The binder covers a patch of β-strands and adjoining loops on a bacteriophage protein from Pandoraea, a surface that mixes aromatic, aliphatic and charged side chains. All structures and binding outcomes described here come from computation, not measurement.

Target sequence: MSATISLTQSDVMTAVRSFLLGVLPSGVEVVRGFDNRVPAPTGPNFVQFWMIGTARLSTNWNEYVGNTQPAPAPQDGKMQARKGVEARVQIDFYGPAAEEYADMVSTLWRDPYGCDAFAAINPEIQPLHADDAKNMPIVNGESQYEQRFMVEALLQINPVTTVPQDFAEELAIEEFINVDAAYPPGA

Starting binder, 69 residues: SLNLEKLIKMFREFLRSLGGYSEEEIDEILGLFARQFAWLQKKKPMSDKAQMALLNQFKEEAKQFLKRR

This is the structural model for those sequences.
């Protein structure tokens, strides 16, 4: 039996992409950084983003979920370790509408709209803060400038790692956290 | 002459030399660079000088980003 995790970096990046696609006009290409297999953007404006880093917000807390059946039935108890993590994302906007789109995203990330949007996408991911858009044009030797704007944005995420735990009568331990004893069916 | 593959190799070596990025982070930064390069190249093919200027801008941004951590 191996450990599982409730929220991966891929899940977080998928949620960010979904948010951006919902805010920006249709047809704006929104791509996650890295993976050269993704075709080069063809439109006049595109957006790319990546996770800058993560910072742990709290010490883990552990919850023990006892077996659903008494012995000698198969033992299905588990331990769940939950941590709070702040994820920081950089979003780059390219093209003639870059400033407008960067301002829209920065504004809506910080607004109740952002909270509602992320809750609909993935309730384990919550927007925190987004900086004002920064003008960071691309300099191309002695040639023309191309427009680029950048937004740094923060998310709260709470990944839970689950480990099968073989114990007969251990009770779940709670510390003012309303721990839901119901858990999703296993994969 | 320069091309994306050569620039990627140069940038990867530079990012490793800074010592503050994991390999996963380096891969992500390289992907961002590659997409920006391809988008610019499609709009107007870049000379070798322009390609180096773009690379140097990304190198400086990567250094500044480490300072912000």
């Amino acid at each position: 039996m191996s450990a599982t995790i409730s929220l991966t970096q891929s899940d977080v990046m998928t949620a960010v992409r979904s948010f951006l696609l919902g805010v920006l006009p249709s047809g704006v290409e929104v791509v996650r950084g890295f993976d050269n297999r993704v075709p080069a953007p063809t439109g006049p404006n595109f957006v790319q983003f990546w996770m800058i880093g993560t910072a742990r917000l709290s010490t883990n807390w552990n919850e023990y979920v006892g077996n659903t059946q008494p012995a000698p039935a198969p033992q299905d108890g588990k331990m769940q370790a939950r941590k709070g993590v702040e994820a920081r994302v950089q979003i780059d906007f390219y093209g003639p509408a870059a400033e407008e789109y960067a301002d829209m995203v920065s504004t809506l990330w910080r607004d109740p709209y952002g909270c509602d949007a992320f809750a609909a996408i993935n309730p384990e991911i919550q927007p925190l803060h987004a900086d004002d858009a920064k003008n960071m044009p691309i300099v191309n030797g002695e040639s023309q400038y191309e427009q680029r704007f950048m937004v740094e944005a923060l998310l709260q995420i709470n990944p839970v790692t689950t480990v099968p735990q073989d114990f007969a009568e251990e009770l779940a331990i709670e510390e003012f956290i309303n721990v839901d004893a119901a858990y999703p069916p296993g994969a | 002459s320069l091309n994306l593959e050569k620039l990627i190799k140069m940038f990867r070596e530079f990012l490793r030399s800074l010592g503050g990025y994991s390999e996963e982070e380096i891969d992500e930064i390289l992907g961002l660079f590659a997409r920006q390069f391809a988008w610019l190249q499609k709009k107007k093919p870049m000379s070798d000088k322009a390609q180096m200027a773009l690379l140097n801008q990304f190198k400086e941004e990567a250094k500044q980003f480490l300072k912000r951590r």

At the start, binder helix 2 lies against target F34, W50, F46 and Y94, while helix 3 reaches target I138, R148 and E152. Each mutant is built on and compared with the best design so far, called the template.

With R35E and K42E in place, predicted binding is about the same as for the template. Binder R35 packs against target V31 and hydrogen-bonds to the target D35 backbone, whereas glutamate only grazes the area. Position 42 is peripheral with either charge. Neither mutation is kept.

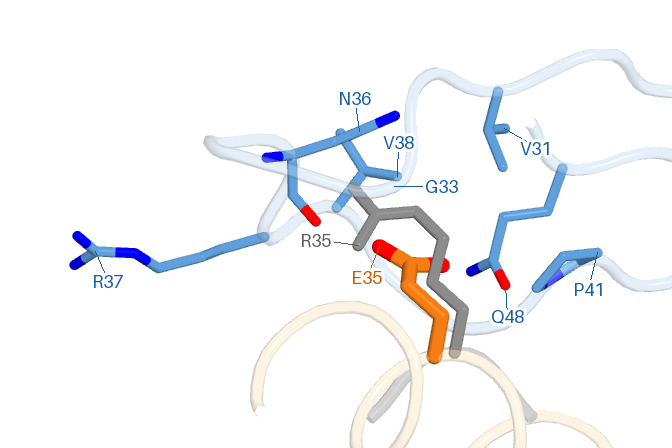
R35E near target V31, P41 and Q48, with the old side chain gray, the new one orange and target residues blue. In every panel, a dashed line is a polar contact in that particular model; the text goes by what most predictions agree on, which may be fewer bonds.

E24S with K42Q makes no difference to predicted complex formation and is set aside. Position 24 has no persistent target contact before or after, and binder Q42, like the lysine, only brushes target T42.

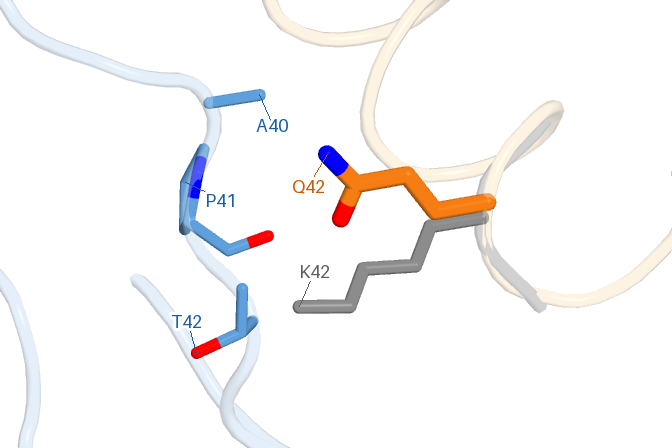
K42Q beside target A40, P41 and T42.

The modeled complex suggests that E24D with K44Q leaves binding essentially unchanged, so the template stands. Position 24 remains out of contact, and position 44 gives up only a glancing touch on target Q144.

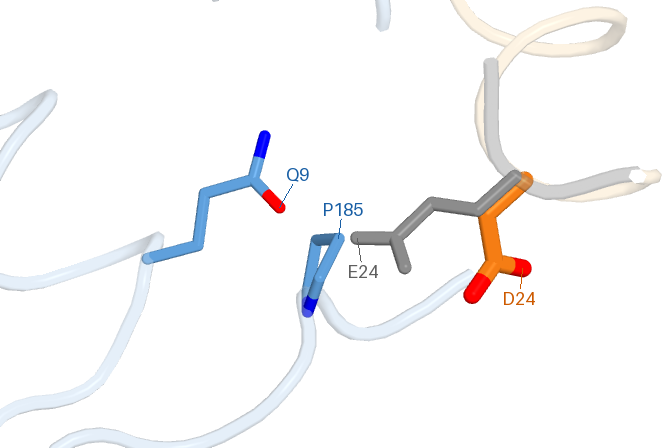
E24D with target Q9 and P185.

Swapped into the template, E24R and E61P impair predicted binding. Binder E61 forms a salt bridge with target R148, but the mutant cannot be placed reliably enough to compare contacts. Proline is the likelier cause, since it removes that charge and tends to disrupt helices, though it is not tested alone.

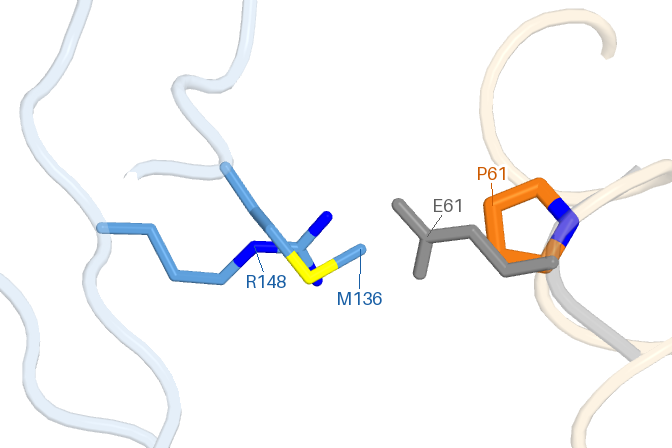
E61P near target M136 and R148.

With F11Y and L32M, the modeled association seems to improve, and this mutant becomes the template. Position 11, in helix 1, makes no lasting target contact as either residue. Binder M32 lies against target G33, Q48 and W50, just as leucine does. Flexible methionine may fit the tryptophan ring better, but the contacts do not explain the gain or assign it to either mutation.

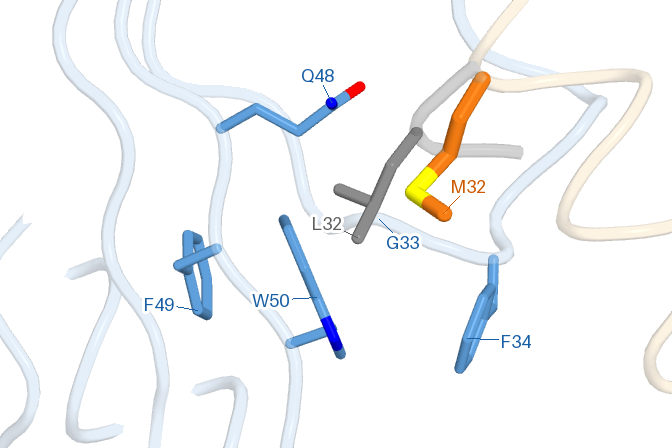
L32M among target G33, F34, Q48 and W50.

With A38Q in place, predicted binding is stronger than for the template, and the mutation is carried forward. Alanine on helix 2 scarcely reaches target A40, whereas glutamine packs against it. The longer side chain probably extends the interface over this loop while remaining polar enough for an exposed edge.

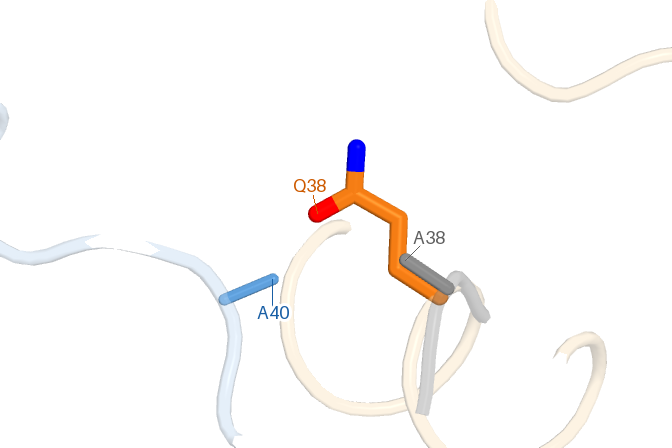
A38Q beside target A40.

R35F brings a large loss in predicted complex formation. In this template, binder R35 hydrogen-bonds to target Q48 and the backbone of target R32 and G33. Phenylalanine keeps the packing on target V31, P41 and F46 but cannot make those bonds. Binder Q38 also loses target A40, and binder W39 loses its bond to the target G43 backbone. Since glutamate was tolerated in the starting design, a rigid ring crowding this polar site may matter more than the lost charge.

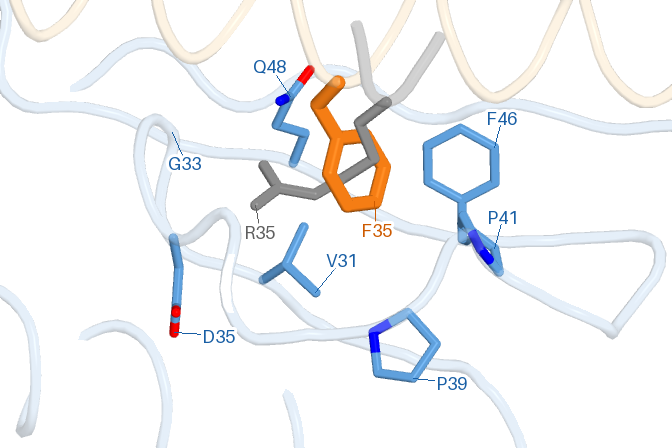
R35F among target V31, G33, P41, F46 and Q48.

The modeled complex suggests that R35Y with F65Y greatly loosens binding. Tyrosine at 35 also packs without replacing the arginine's hydrogen bonds. In helix 3, position 65 trades target I52 for packing on target W50 and a hydrogen bond to target Q90. The resemblance to R35F points toward the ring at 35, leaving the effect of F65Y unresolved.

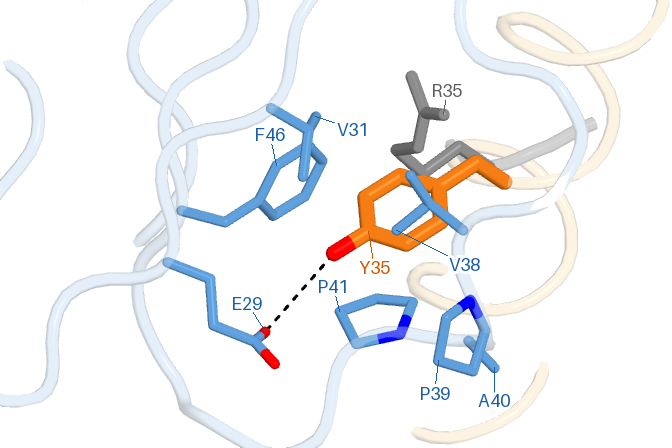
R35Y near target V31, A40, P41 and F46.

Swapped into the template, Q36R and L40R do not appreciably alter predicted binding and are not retained. Both arginines form salt bridges with target E146. However, position 36 loses its hydrogen bond to target Y94, and position 40 its packing on target I138 and N140. The new charge pairs may merely offset these losses.

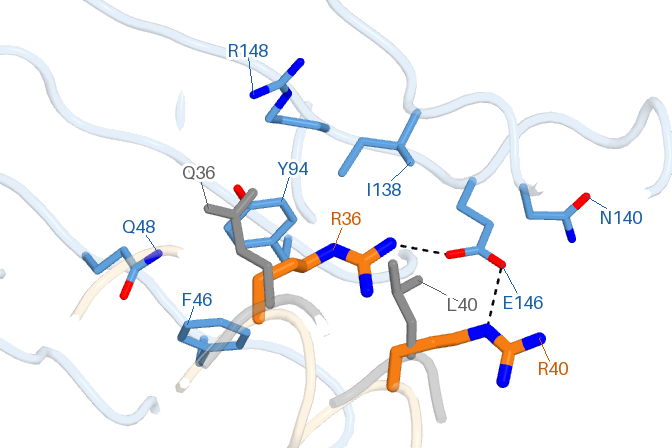
Q36R and L40R near target Y94, I138, N140 and E146.

With K44Q and R68T, the modeled association seems to deteriorate. Binder K44 now hydrogen-bonds to target Q144, which glutamine hardly reaches, and the short, neutral threonine loses the salt bridge from binder R68 to target E152. Either loss could contribute, because the earlier, tolerated K44Q had no such bond to break.

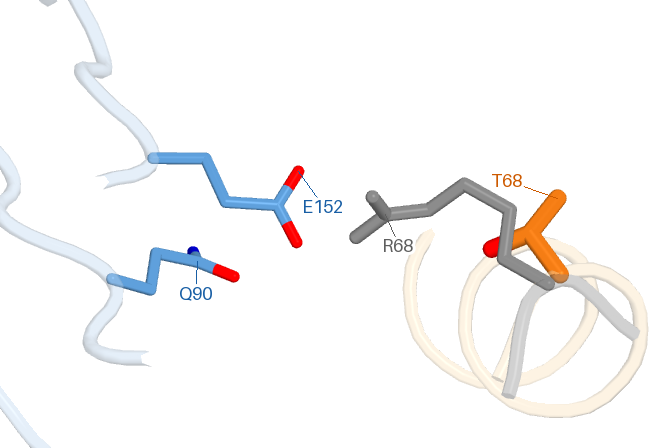
R68T near target Q90 and E152.

With A53F and L54K in place, predicted binding is weaker than for the template. Binder F53 gains packing on target V139, N140 and G141, while position 54 stays marginal. Nearby, binder Q57 loses its packing on target I138 and its bond to the target P137 backbone. The added bulk or charge may unsettle helix 3 against this segment.

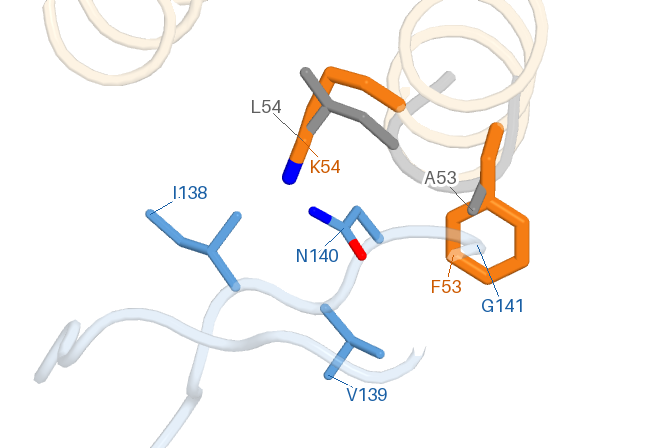
A53F and L54K beside target I138, V139, N140 and G141.

D27E with E61D causes a large loss in predicted complex formation. Position 27 shifts its faint contact from target F34 to N36, and binder D61 still pairs with target R148. The contacts do not account for so large an effect, although aspartate has less reach than glutamate and is less favorable in a helix.

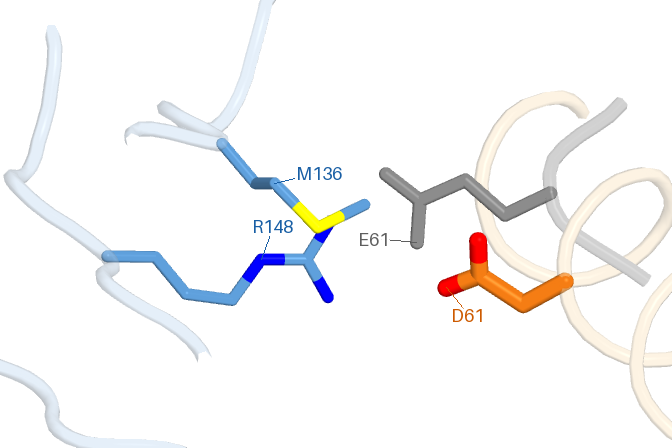
E61D near target M136 and R148.

The modeled complex suggests that Q36E with F58K greatly tightens binding, and this mutant becomes the template. Binder E36 keeps the hydrogen bond to target Y94 and adds a salt bridge with target R148 and packing on target I138. Binder K58 replaces a phenylalanine that made little contact, and binder L54 now packs on target I138. The new bridge plausibly outweighs the like charges introduced, E36 near target D92 and K58 near target R148, but neither mutation is tested alone.

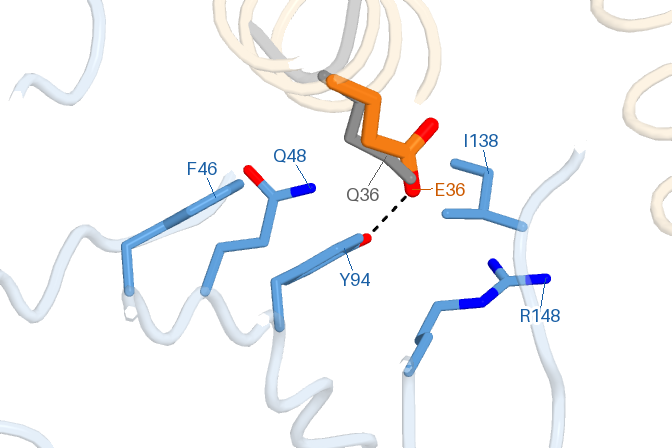
Q36E among target F46, Q48, Y94, I138 and R148.

Swapped into the template, R35F and W39Y impair predicted binding. Phenylalanine again removes the hydrogen bonds at 35. Binder Y39 keeps target F46 and Y94 and bonds to the backbone of target P44 and G95, but lacks tryptophan's packing on target P41 and E146 and its bond to target G43. Because R35F is unfavorable alone, the tyrosine's contribution is uncertain.

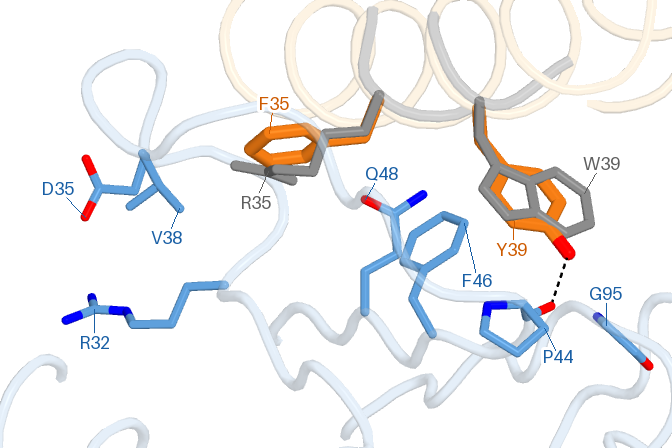
R35F and W39Y near target R32, D35, P44, F46, Q48 and G95.

With E28F and W39S, the modeled association seems to deteriorate sharply, and the binder shifts position. Binder F28 keeps the packing on target G33, F34 and W50 but loses glutamate's bond to the F34 backbone. Serine at 39 hydrogen-bonds to target E146 yet retains only target F46 from tryptophan's broad packing. Removing that large ring probably costs the helix an anchor, though E28F may share responsibility.

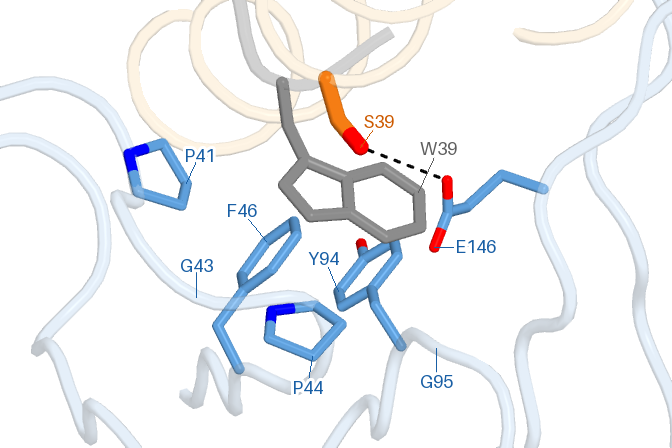
W39S among target P41, G43, F46, Y94 and E146.

With M32L and L40F in place, predicted binding is much weaker than for the template. Leucine at 32 makes the same contacts as methionine. Binder F40 gains target Y94 but loses target N140, while binder W39 loses target E146 and binder R35 its bond to target Q48. The ring may crowd its neighbors, and the reversion may undo an earlier gain; the two effects cannot be separated.

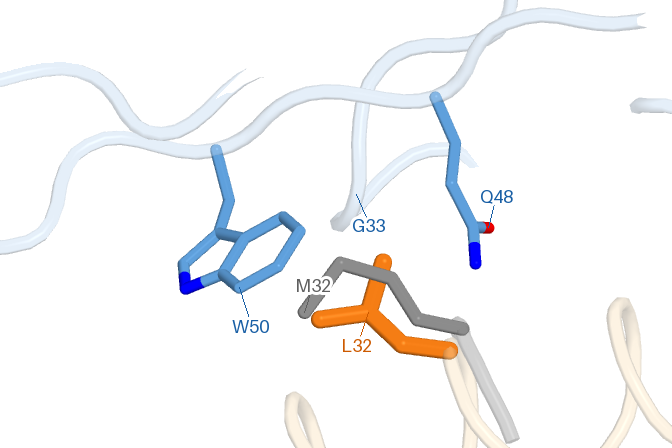
M32L beside target G33, Q48 and W50.

The best design overall carries F11Y, L32M, Q36E, A38Q and F58K. It has a confidently modeled interface and is predicted to bind far better than the starting binder.

Final binder: SLNLEKLIKMYREFLRSLGGYSEEEIDEILGMFAREFQWLQKKKPMSDKAQMALLNQKKEEAKQFLKRR

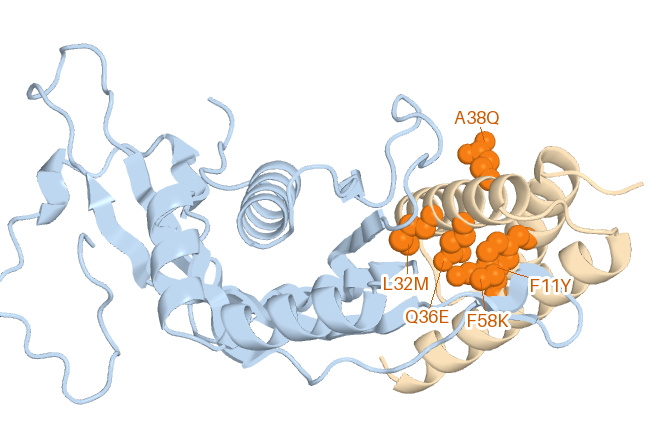
The final complex, with the target pale blue, the binder pale orange and side chains that differ from the start as orange spheres.

On this target, the predictions favor an interface carried by helix 2: tryptophan at binder position 39 against target P41, F46 and Y94, methionine at 32 against target W50, and leucine at 40 against target I138. Polar side chains complete it, with arginine at 35 bonding to the target backbone, glutamine at 38 covering target A40, and glutamate at 28 bonding to the target F34 backbone. The favored charge pattern places glutamates at 36 and 61 beside target R148, lysine at 43 beside target E146 and arginine at 68 beside target E152, while binder Q57 holds the target backbone at P137 and V139. Binder positions 24 and 42 appear permissive.

The predictions most clearly disfavor an aromatic ring at 35. On evidence from paired mutations only, they also argue against a small residue at 39, phenylalanine at 40, bulk at 53 combined with charge at 54, proline or aspartate at 61, and a short neutral residue at 68.